# Side-chain recognition in a nanobody against a YokE-like PH domain

The target is a YokE-like PH domain-containing protein from Oscillospiraceae.

Target sequence: MDEDEFAYLTFIGLHRFHSMSAHQRNFAYAVTNKRIIMAQMRSFRRTRMESVPLNAVLNLSFDNNDSIGIVKILLANDAICVGMSQESIDALSKRLTELLPVIQQYAQQLPTTES

Starting nanobody: QLQLVESGGGLVQAGGSMRLSCAASGFLFNAVLGWHRQAPGKQRELVAKIGGGTTYYDDSVKGRFTISRDNTKNTVYLQMNSLKVEDTAVYYCAAIFNLRGGKLSYWGQGTQVTVSS

The two are predicted to dock like this:
């Protein structure tokens, strides 16, 4: 993370989840004051890291699919679904609700992209 | 899909009050949220918006309407006081994202507000 960057929260889930047989395995996620960081959890292989600037995120939504919790990260041209346990999604949703005013306050400091 | 659902519209007498609500699916971080209205035979016009640390009101509603956002919910409100017959319109909630490649707008289905004399 950059020098002025900090994480509001972190979580773990099945990256780009479609079903228990169709996903990219566990990733670690961090929602920061600048971006959402997504890193592949591997013990001895090259690490894959992706990030999406926070001002490119349209919304985060929470849902259930066959007893699996799903976090959807909505972008203009993509939607990233993350699968996790129901207990994990309940905790994440509660934490995000508590942090939303702080996250929105810092998001106001991000530059508004022009047309 | 990002969805916006308006509620709270209906029939009210002139001079009355009404509160519109707009519930957004999920959590919105960087959206400018607003209310627009379209009266019969007129173009859709901006009524109020909130975002980027500021609020804006059309001159026709200043002092009568108040836009607010619940910091703990994904909901924006329009409190309408001292309603006039000319406030009759379909009111639409909008979420506007200022992205690198341009603006992206999402709209609700609209809610009818009818002010009777």
């Amino acid at each position: 993370m950059d020098e002025d960057e900090f994480a509001y929260l972190t979580f773990i889930g099945l990256h780009r989840f479609h079903s228990m047989s169709a996903h990219q395995r566990n990733f670690a996620y961090a929602v920061t004051n600048k971006r959402i960081i997504m890193a592949q959890m591997r013990s001895f292989r090259r690490t894959r890291m992706e990030s999406v600037p926070l001002n490119a995120v349209l919304n985060l939504s929470f849902d259930n699919n066959d007893s699996i919790g799903i976090v959807k990260i909505l972008l203009a041209n993509d939607a990233i679904c993350v699968g996790m346990s129901q207990e994990s999604i309940d905790a994440l949703s509660k934490r995000l609700t508590e942090l939303l005013p702080v996250i929105q306050q810092y998001a106001q400091q991000l530059p508004t992209t022009e047309s | 899909q990002l969805q916006l659902v308006e509620s709270g519209g209906g029939l009210v007498q002139a001079g009355g009050s009404m509160r519109l609500s707009c519930a957004a699916s999920g959590f919105l971080f960087n959206a400018v949220l607003g209310w627009h209205r379209q009266a019969p035979g007129k173009q859709r016009e901006l009524v109020a918006k909130i975002g980027g640390g500021t609020t804006y009101y059309d001159d026709s509603v200043k002092g009568r309407f108040t836009i607010s956002r619940d910091n703990t919910k994904n909901t924006v409100y329009l409190q309408m006081n001292s309603l006039k017959v000319e406030d009759t319109a379909v009111y639409y909630c909008a979420a506007i994202f200022n992205l690198r490649g341009g603006k992206l707008s999402y709209w609700g289905q609209g809610t009818q507000v009818t002010v009777s004399s």

All structures and outcomes here are computed rather than measured, with each mutation's effect inferred from a prediction of the complex.

## 1. Glutamine in place of Phe27

The binder's Phe27, in CDR1, rests against target Phe62, Leu96, Thr97 and Leu100, and its backbone hydrogen-bonds to that of target Leu60. Glutamine here is computed to be unfavorable. The mutant has no reliable pose, but a polar amide is probably a poor match for this largely hydrophobic patch.

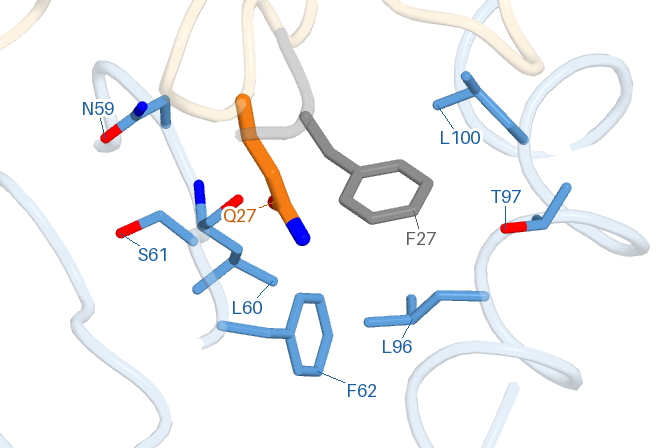
Glutamine (orange) in place of Phe27 (gray), overlaid on the incumbent's pose, with target residues including Phe62, Leu96 and Leu100 in blue. Each close-up shows one of several predicted models, with close polar atoms joined by dashes; the text goes by what most predictions agree on, which may be fewer bonds.

## 2. Serine in place of Phe27

The same ring, lying between target Phe62 and the helix bearing Leu96 and Leu100, gives way to a small hydroxyl side chain. This mutant underperforms severely in silico and cannot be placed with confidence. Serine presumably covers even less of the nonpolar surface than glutamine can.

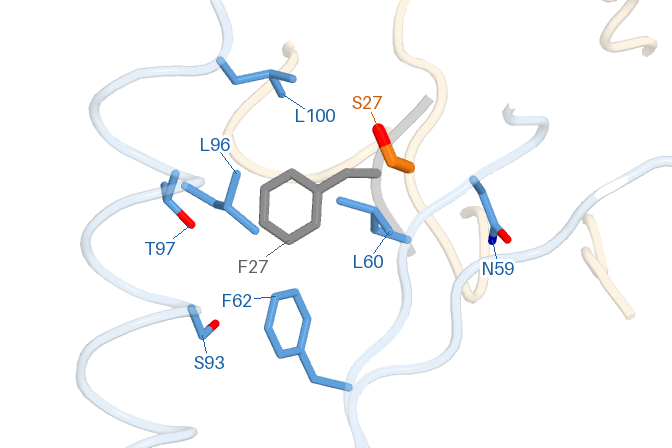
Serine in place of Phe27, overlaid on the incumbent's pose near target Phe62, Leu96 and Leu100.

## 3. Glutamate in place of Phe97

In CDR3, the binder's Phe97 leans on target Leu58, a strand residue. The mutation is computed to be unfavorable. Its contacts are uncertain, though the cost may come from stripping water off a carboxylate beside a leucine that offers no polar partner.

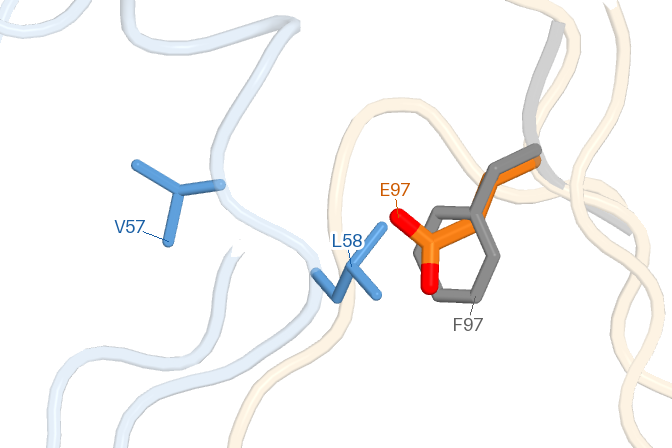
Glutamate in place of Phe97, overlaid on the incumbent's pose beside target Val57 and Leu58.

## 4. Arginine in place of Gly51

Gly51, in the binder's CDR2, makes no consistent contact with the target. The arginine mutant outperforms the starting design in silico and becomes the incumbent.

Arg51 hydrogen-bonds to the backbone of target Ala107 and lies against Gln108, while binder Lys49 gains contact with target Ser115. The long side chain likely helps by reaching a stretch of helix that glycine cannot, extending the interface.

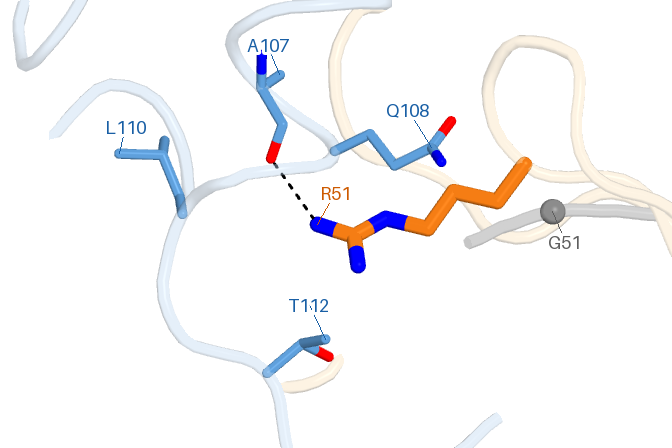
Arginine in place of Gly51, with target Ala107 and Gln108.

## 5. Leucine in place of Phe29

The binder's Phe29, in CDR1, occupies a hydrophobic pocket lined by target Leu54, Val57, Leu60, Leu96, Leu100 and Ile103. Leucine is computed to be roughly neutral and is not carried forward. It keeps contact only with target Leu60 and Ile103; elsewhere, binder Thr72 meets target Thr97 and the binder's Lys49 contact lapses. A smaller hydrophobe apparently serves about as well as phenylalanine.

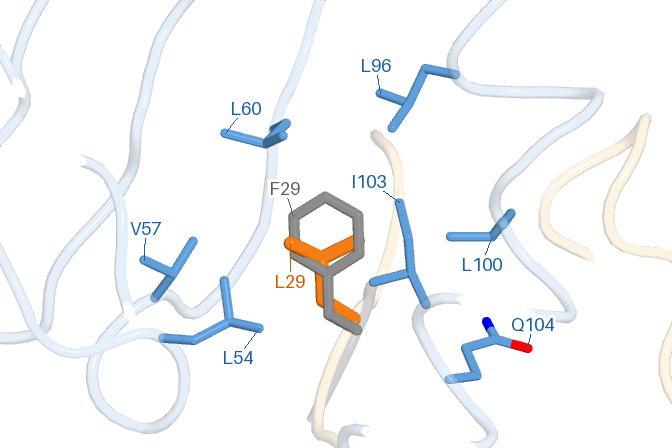
Leucine in place of Phe29, among target Leu54, Leu60, Leu100 and Ile103.

## 6. Valine in place of Asn30

The binder's Asn30 hydrogen-bonds to the target backbone at Leu54 and Val57 and touches Asn55 in the same loop. With valine, the design falls far below the incumbent in silico. No dependable pose emerges. Valine's side chain cannot form hydrogen bonds, so it probably leaves the loop's backbone groups without a partner.

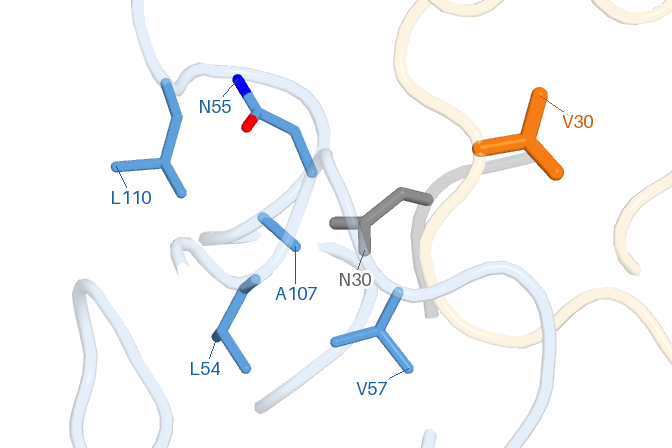
Valine in place of Asn30, near target Leu54, Asn55 and Val57.

## 7. Tyrosine in place of Phe97

This mutation adds a hydroxyl to the binder ring that touches target Leu58. The computed effect is unfavorable.

Tyr97 keeps that contact, and both it and the backbone of binder Phe29 gain hydrogen bonds to the Leu58 backbone. However, binder Ser25 loses its hydrogen bond to target Asn59, and binder Leu104 and Lys49 lose contact with target Leu58 and Ser115, respectively. Accommodating the hydroxyl may disturb more than the new bonds repay.

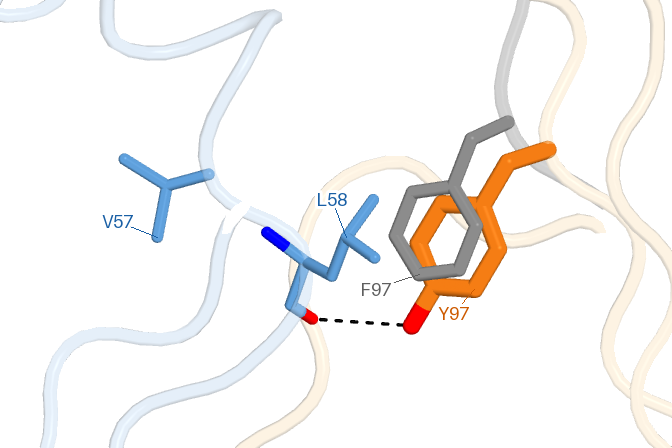
Tyrosine in place of Phe97, beside target Val57 and Leu58.

## 8. Serine in place of Thr54

The binder's Thr54, in CDR2, has no lasting contact with the target. Serine makes little difference in silico, and the incumbent stands. The new residue also stays clear of the target. Binder Lys49 parts from target Ser115, suggesting that this contact matters little.

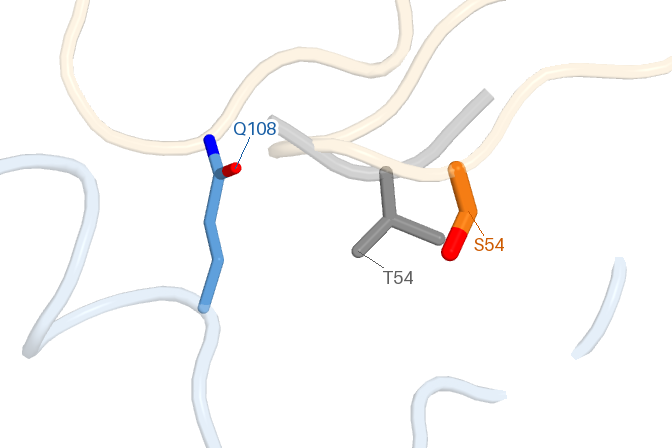
Serine in place of Thr54, with target Gln108.

## 9. Methionine in place of Phe97

A flexible thioether replaces the binder's aromatic ring against target Leu58. The mutant underperforms in silico.

Met97 still touches Leu58, and binder Arg51 gains a hydrogen bond to target Gln108. Yet binder Leu104 leaves target Leu58 and Ala76, and the Lys49 contact again lapses. The rigid ring may help organize neighboring CDR3 side chains in a way that hydrophobicity alone does not.

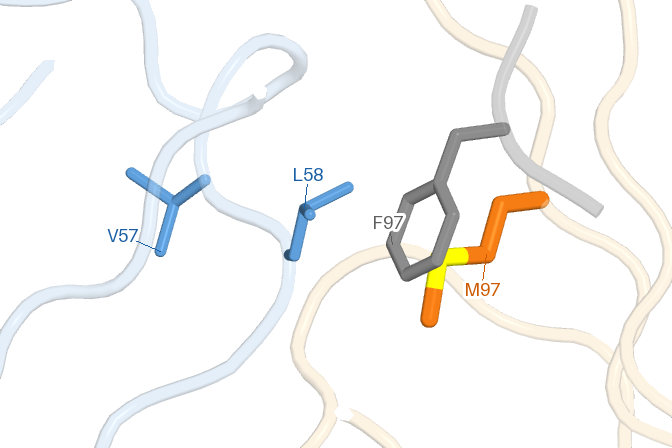
Methionine in place of Phe97, beside target Val57 and Leu58.

## 10. Tryptophan in place of Phe29

The binder's Phe29, surrounded by target Leu54, Val57, Leu60, Leu96, Leu100 and Ile103, is exchanged for a larger aromatic residue. The mutation is computed to be favorable and joins Arg51 in the incumbent.

Trp29 retains these contacts except Leu96, reaches target Gln104 and Ala107, and hydrogen-bonds to the backbone of target Leu54. Binder Asn30 shifts its own bond from that backbone to target Asn55's, and binder Leu2 meets target Asn59. The indole probably fills the pocket more fully while its NH satisfies a backbone carbonyl.

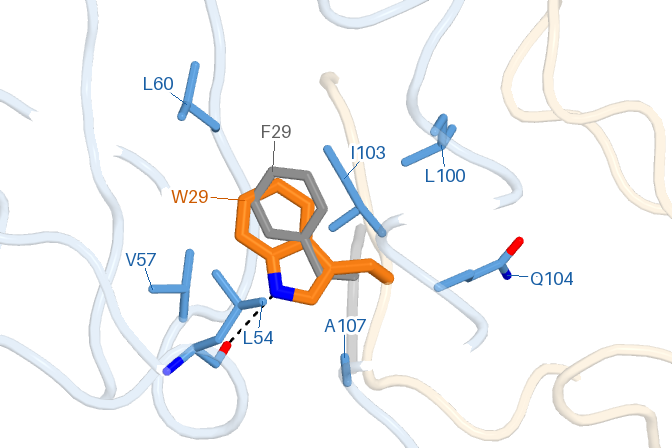
Tryptophan in place of Phe29, among target Leu54, Leu60, Ile103, Gln104 and Ala107.

## 11. Lysine in place of Arg100

Arg100, in the binder's CDR3, touches target Thr113. Lysine leaves the computed standing essentially unchanged, so arginine stays. Lys100 finds no regular partner, which suggests that contact with the end of the target chain contributes little.

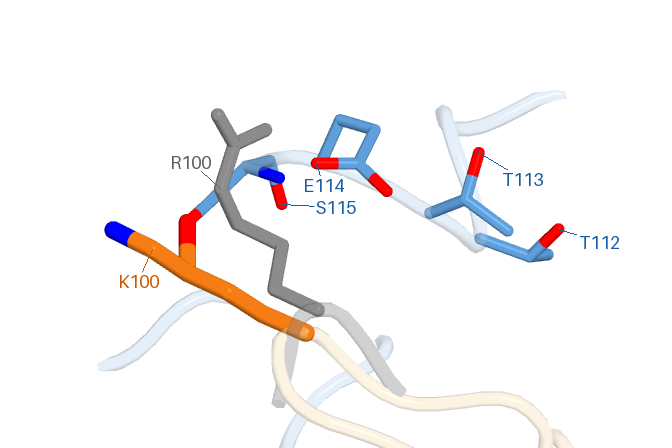
Lysine in place of Arg100, with target Thr112, Thr113, Glu114 and Ser115.

## 12. Methionine in place of Gly26

The binder's Gly26, in CDR1, only grazes target Asn59, Leu60 and Ser61. Methionine is computed to be strongly unfavorable, and the mutant's placement is uncertain. A side chain here may crowd the target strand and disrupt the adjacent backbone hydrogen bond made by binder Phe27.

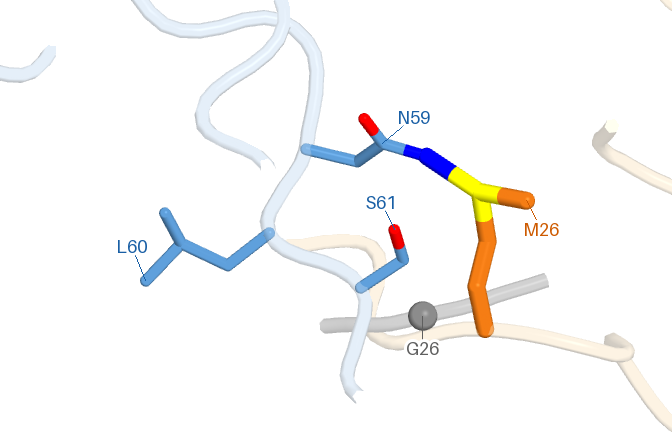
Methionine in place of Gly26, beside target Asn59, Leu60 and Ser61.

## 13. Lysine in place of Gly26

The same glycine, skimming the target strand from Asn59 to Ser61, is replaced by a charged residue. This mutant underperforms by a wide margin in silico and yields no trustworthy pose. Since neutral and charged side chains fare alike, the likelier cause is lack of room or a backbone shape that needs glycine.

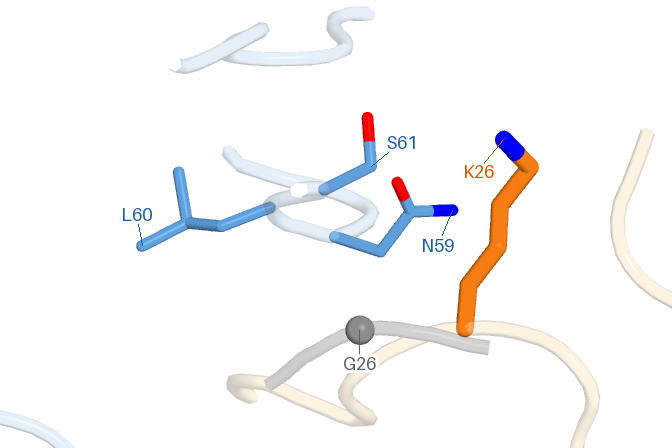
Lysine in place of Gly26, beside target Asn59, Leu60 and Ser61.

## 14. Alanine in place of Phe97

The binder side chain resting on target Leu58 is shortened to a methyl group. The computed outcome is sharply unfavorable.

Ala97 scarcely reaches Leu58, although binder Leu2 and Leu28 now touch it. Binder Trp29 trades target Ala107 for Ile36, and binder Asn30 loses its bond to the target's Asn55 backbone. The rearranged contacts seem unable to replace the cover that the ring provides.

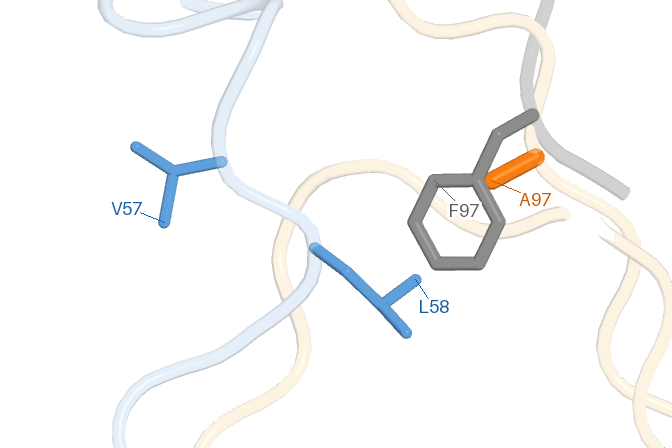
Alanine in place of Phe97, beside target Val57 and Leu58.

## 15. Isoleucine in place of Leu28

The binder's Leu28, between the aromatic residues of CDR1, lies against target Asn59. Its isomer outperforms it in silico, and this mutant becomes the incumbent.

Ile28 only brushes target Leu58, Asn59, Leu100 and Gln104. Binder Leu2 moves from target Asn59 to Leu58, and binder Trp29 loses target Ala107. These contacts do not explain the gain, though branching nearer the backbone might steady the loop.

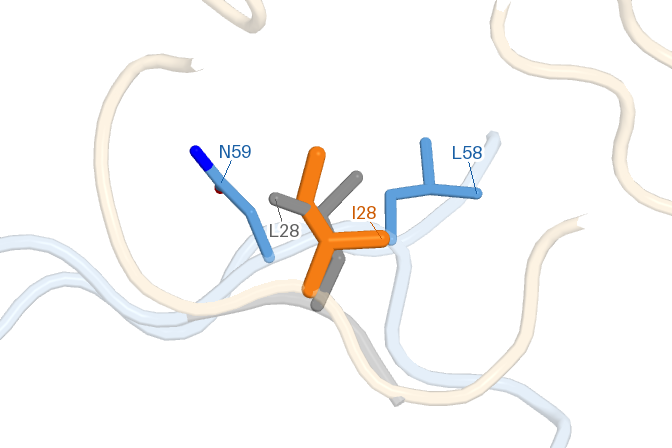
Isoleucine in place of Leu28, with target Leu58 and Asn59.

## 16. Valine in place of Phe27

A compact aliphatic side chain replaces the binder ring that spans target Phe62, Leu96, Thr97 and Leu100. The mutation is computed to be unfavorable.

Val27 preserves the backbone bond with target Leu60 and touches Leu96 and Leu100, but misses Phe62 and Thr97. Binder Ser25 also loses its bond to target Asn59. Taken with glutamine and serine, this suggests that the site needs reach as well as nonpolar character.

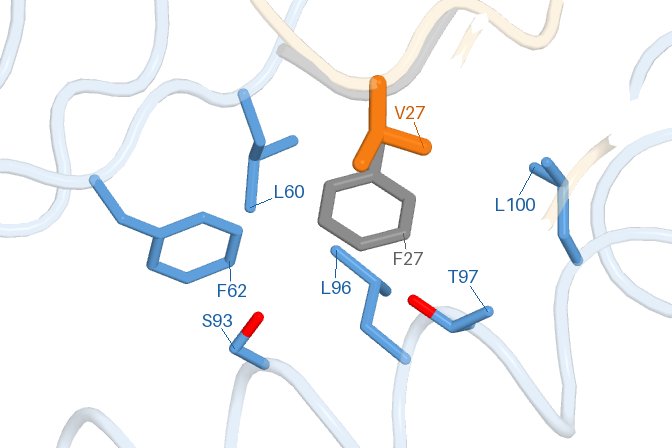
Valine in place of Phe27, among target Leu60, Phe62, Leu96, Thr97 and Leu100.

## 17. Phenylalanine in place of Trp29

In the incumbent, Trp29 contacts target Ile36, Leu54, Val57, Leu60, Leu100, Ile103 and Gln104 and hydrogen-bonds to the Leu54 backbone. The phenylalanine mutant underperforms markedly in silico.

Phe29 regains target Leu96 but gives up Ile36, Gln104 and the hydrogen bond. Binder Asn30 loses its bond to target Asn55, while the backbone of binder Ile28 gains one to target Gln104. The loss exceeds the earlier gain from tryptophan, so the indole may matter more alongside Ile28.

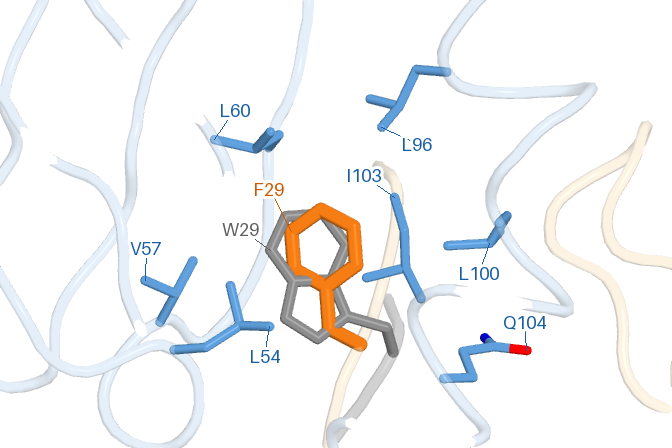
Phenylalanine in place of Trp29, among target Leu54, Leu60, Leu96 and Ile103.

## 18. Tyrosine in place of Trp29

A phenol replaces the binder indole that fills the pocket and bonds to the backbone of target Leu54. Tyrosine is computed to be highly unfavorable, and the incumbent is retained. The pose is unresolved. Tyrosine can also donate a hydrogen bond, but its hydroxyl sits at the ring's tip and may point into the nonpolar lining.

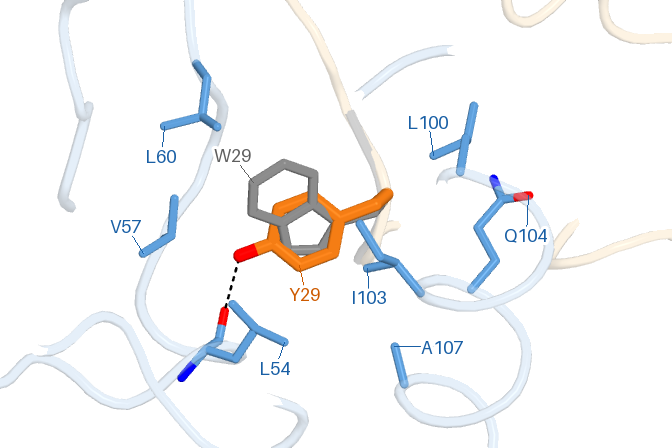
Tyrosine in place of Trp29, among target Leu54, Val57, Leu60 and Ile103.

## The resulting design and the target's preferences

The best design carries isoleucine in place of Leu28, tryptophan in place of Phe29 and arginine in place of Gly51. It far outperforms the starting nanobody in silico, and its interface is predicted with confidence.

Final nanobody: QLQLVESGGGLVQAGGSMRLSCAASGFIWNAVLGWHRQAPGKQRELVAKIRGGTTYYDDSVKGRFTISRDNTKNTVYLQMNSLKVEDTAVYYCAAIFNLRGGKLSYWGQGTQVTVSS

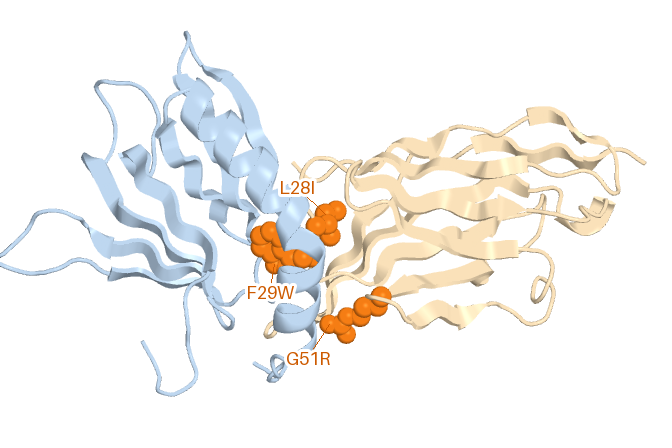
The whole final complex, with the target in pale blue, the binder in pale orange and the side chains that differ from the start as orange spheres.

The predictions favor a binder whose CDR1 fills the hydrophobic groove between the target's Leu58 to Phe62 strand and the helix bearing Leu96, Leu100 and Ile103. Binder position 27 does best with phenylalanine, and position 29 with tryptophan, which combines bulk with a hydrogen bond to the target backbone. Around these anchors, the preferred residues are glycine at 26, isoleucine at 28 and a hydrogen-bonding asparagine at 30.

Beyond CDR1, the predictions favor arginine at binder position 51, reaching target Gln108, and phenylalanine at 97, covering target Leu58 together with binder Leu2, Leu104 and Tyr106. Binder positions 54 and 100 tolerate the conservative mutations tried. The changes to avoid are polar or short side chains at 27, long ones at 26, tyrosine or a return to phenylalanine at 29, loss of the amide at 30, and replacement of Phe97, even by tyrosine.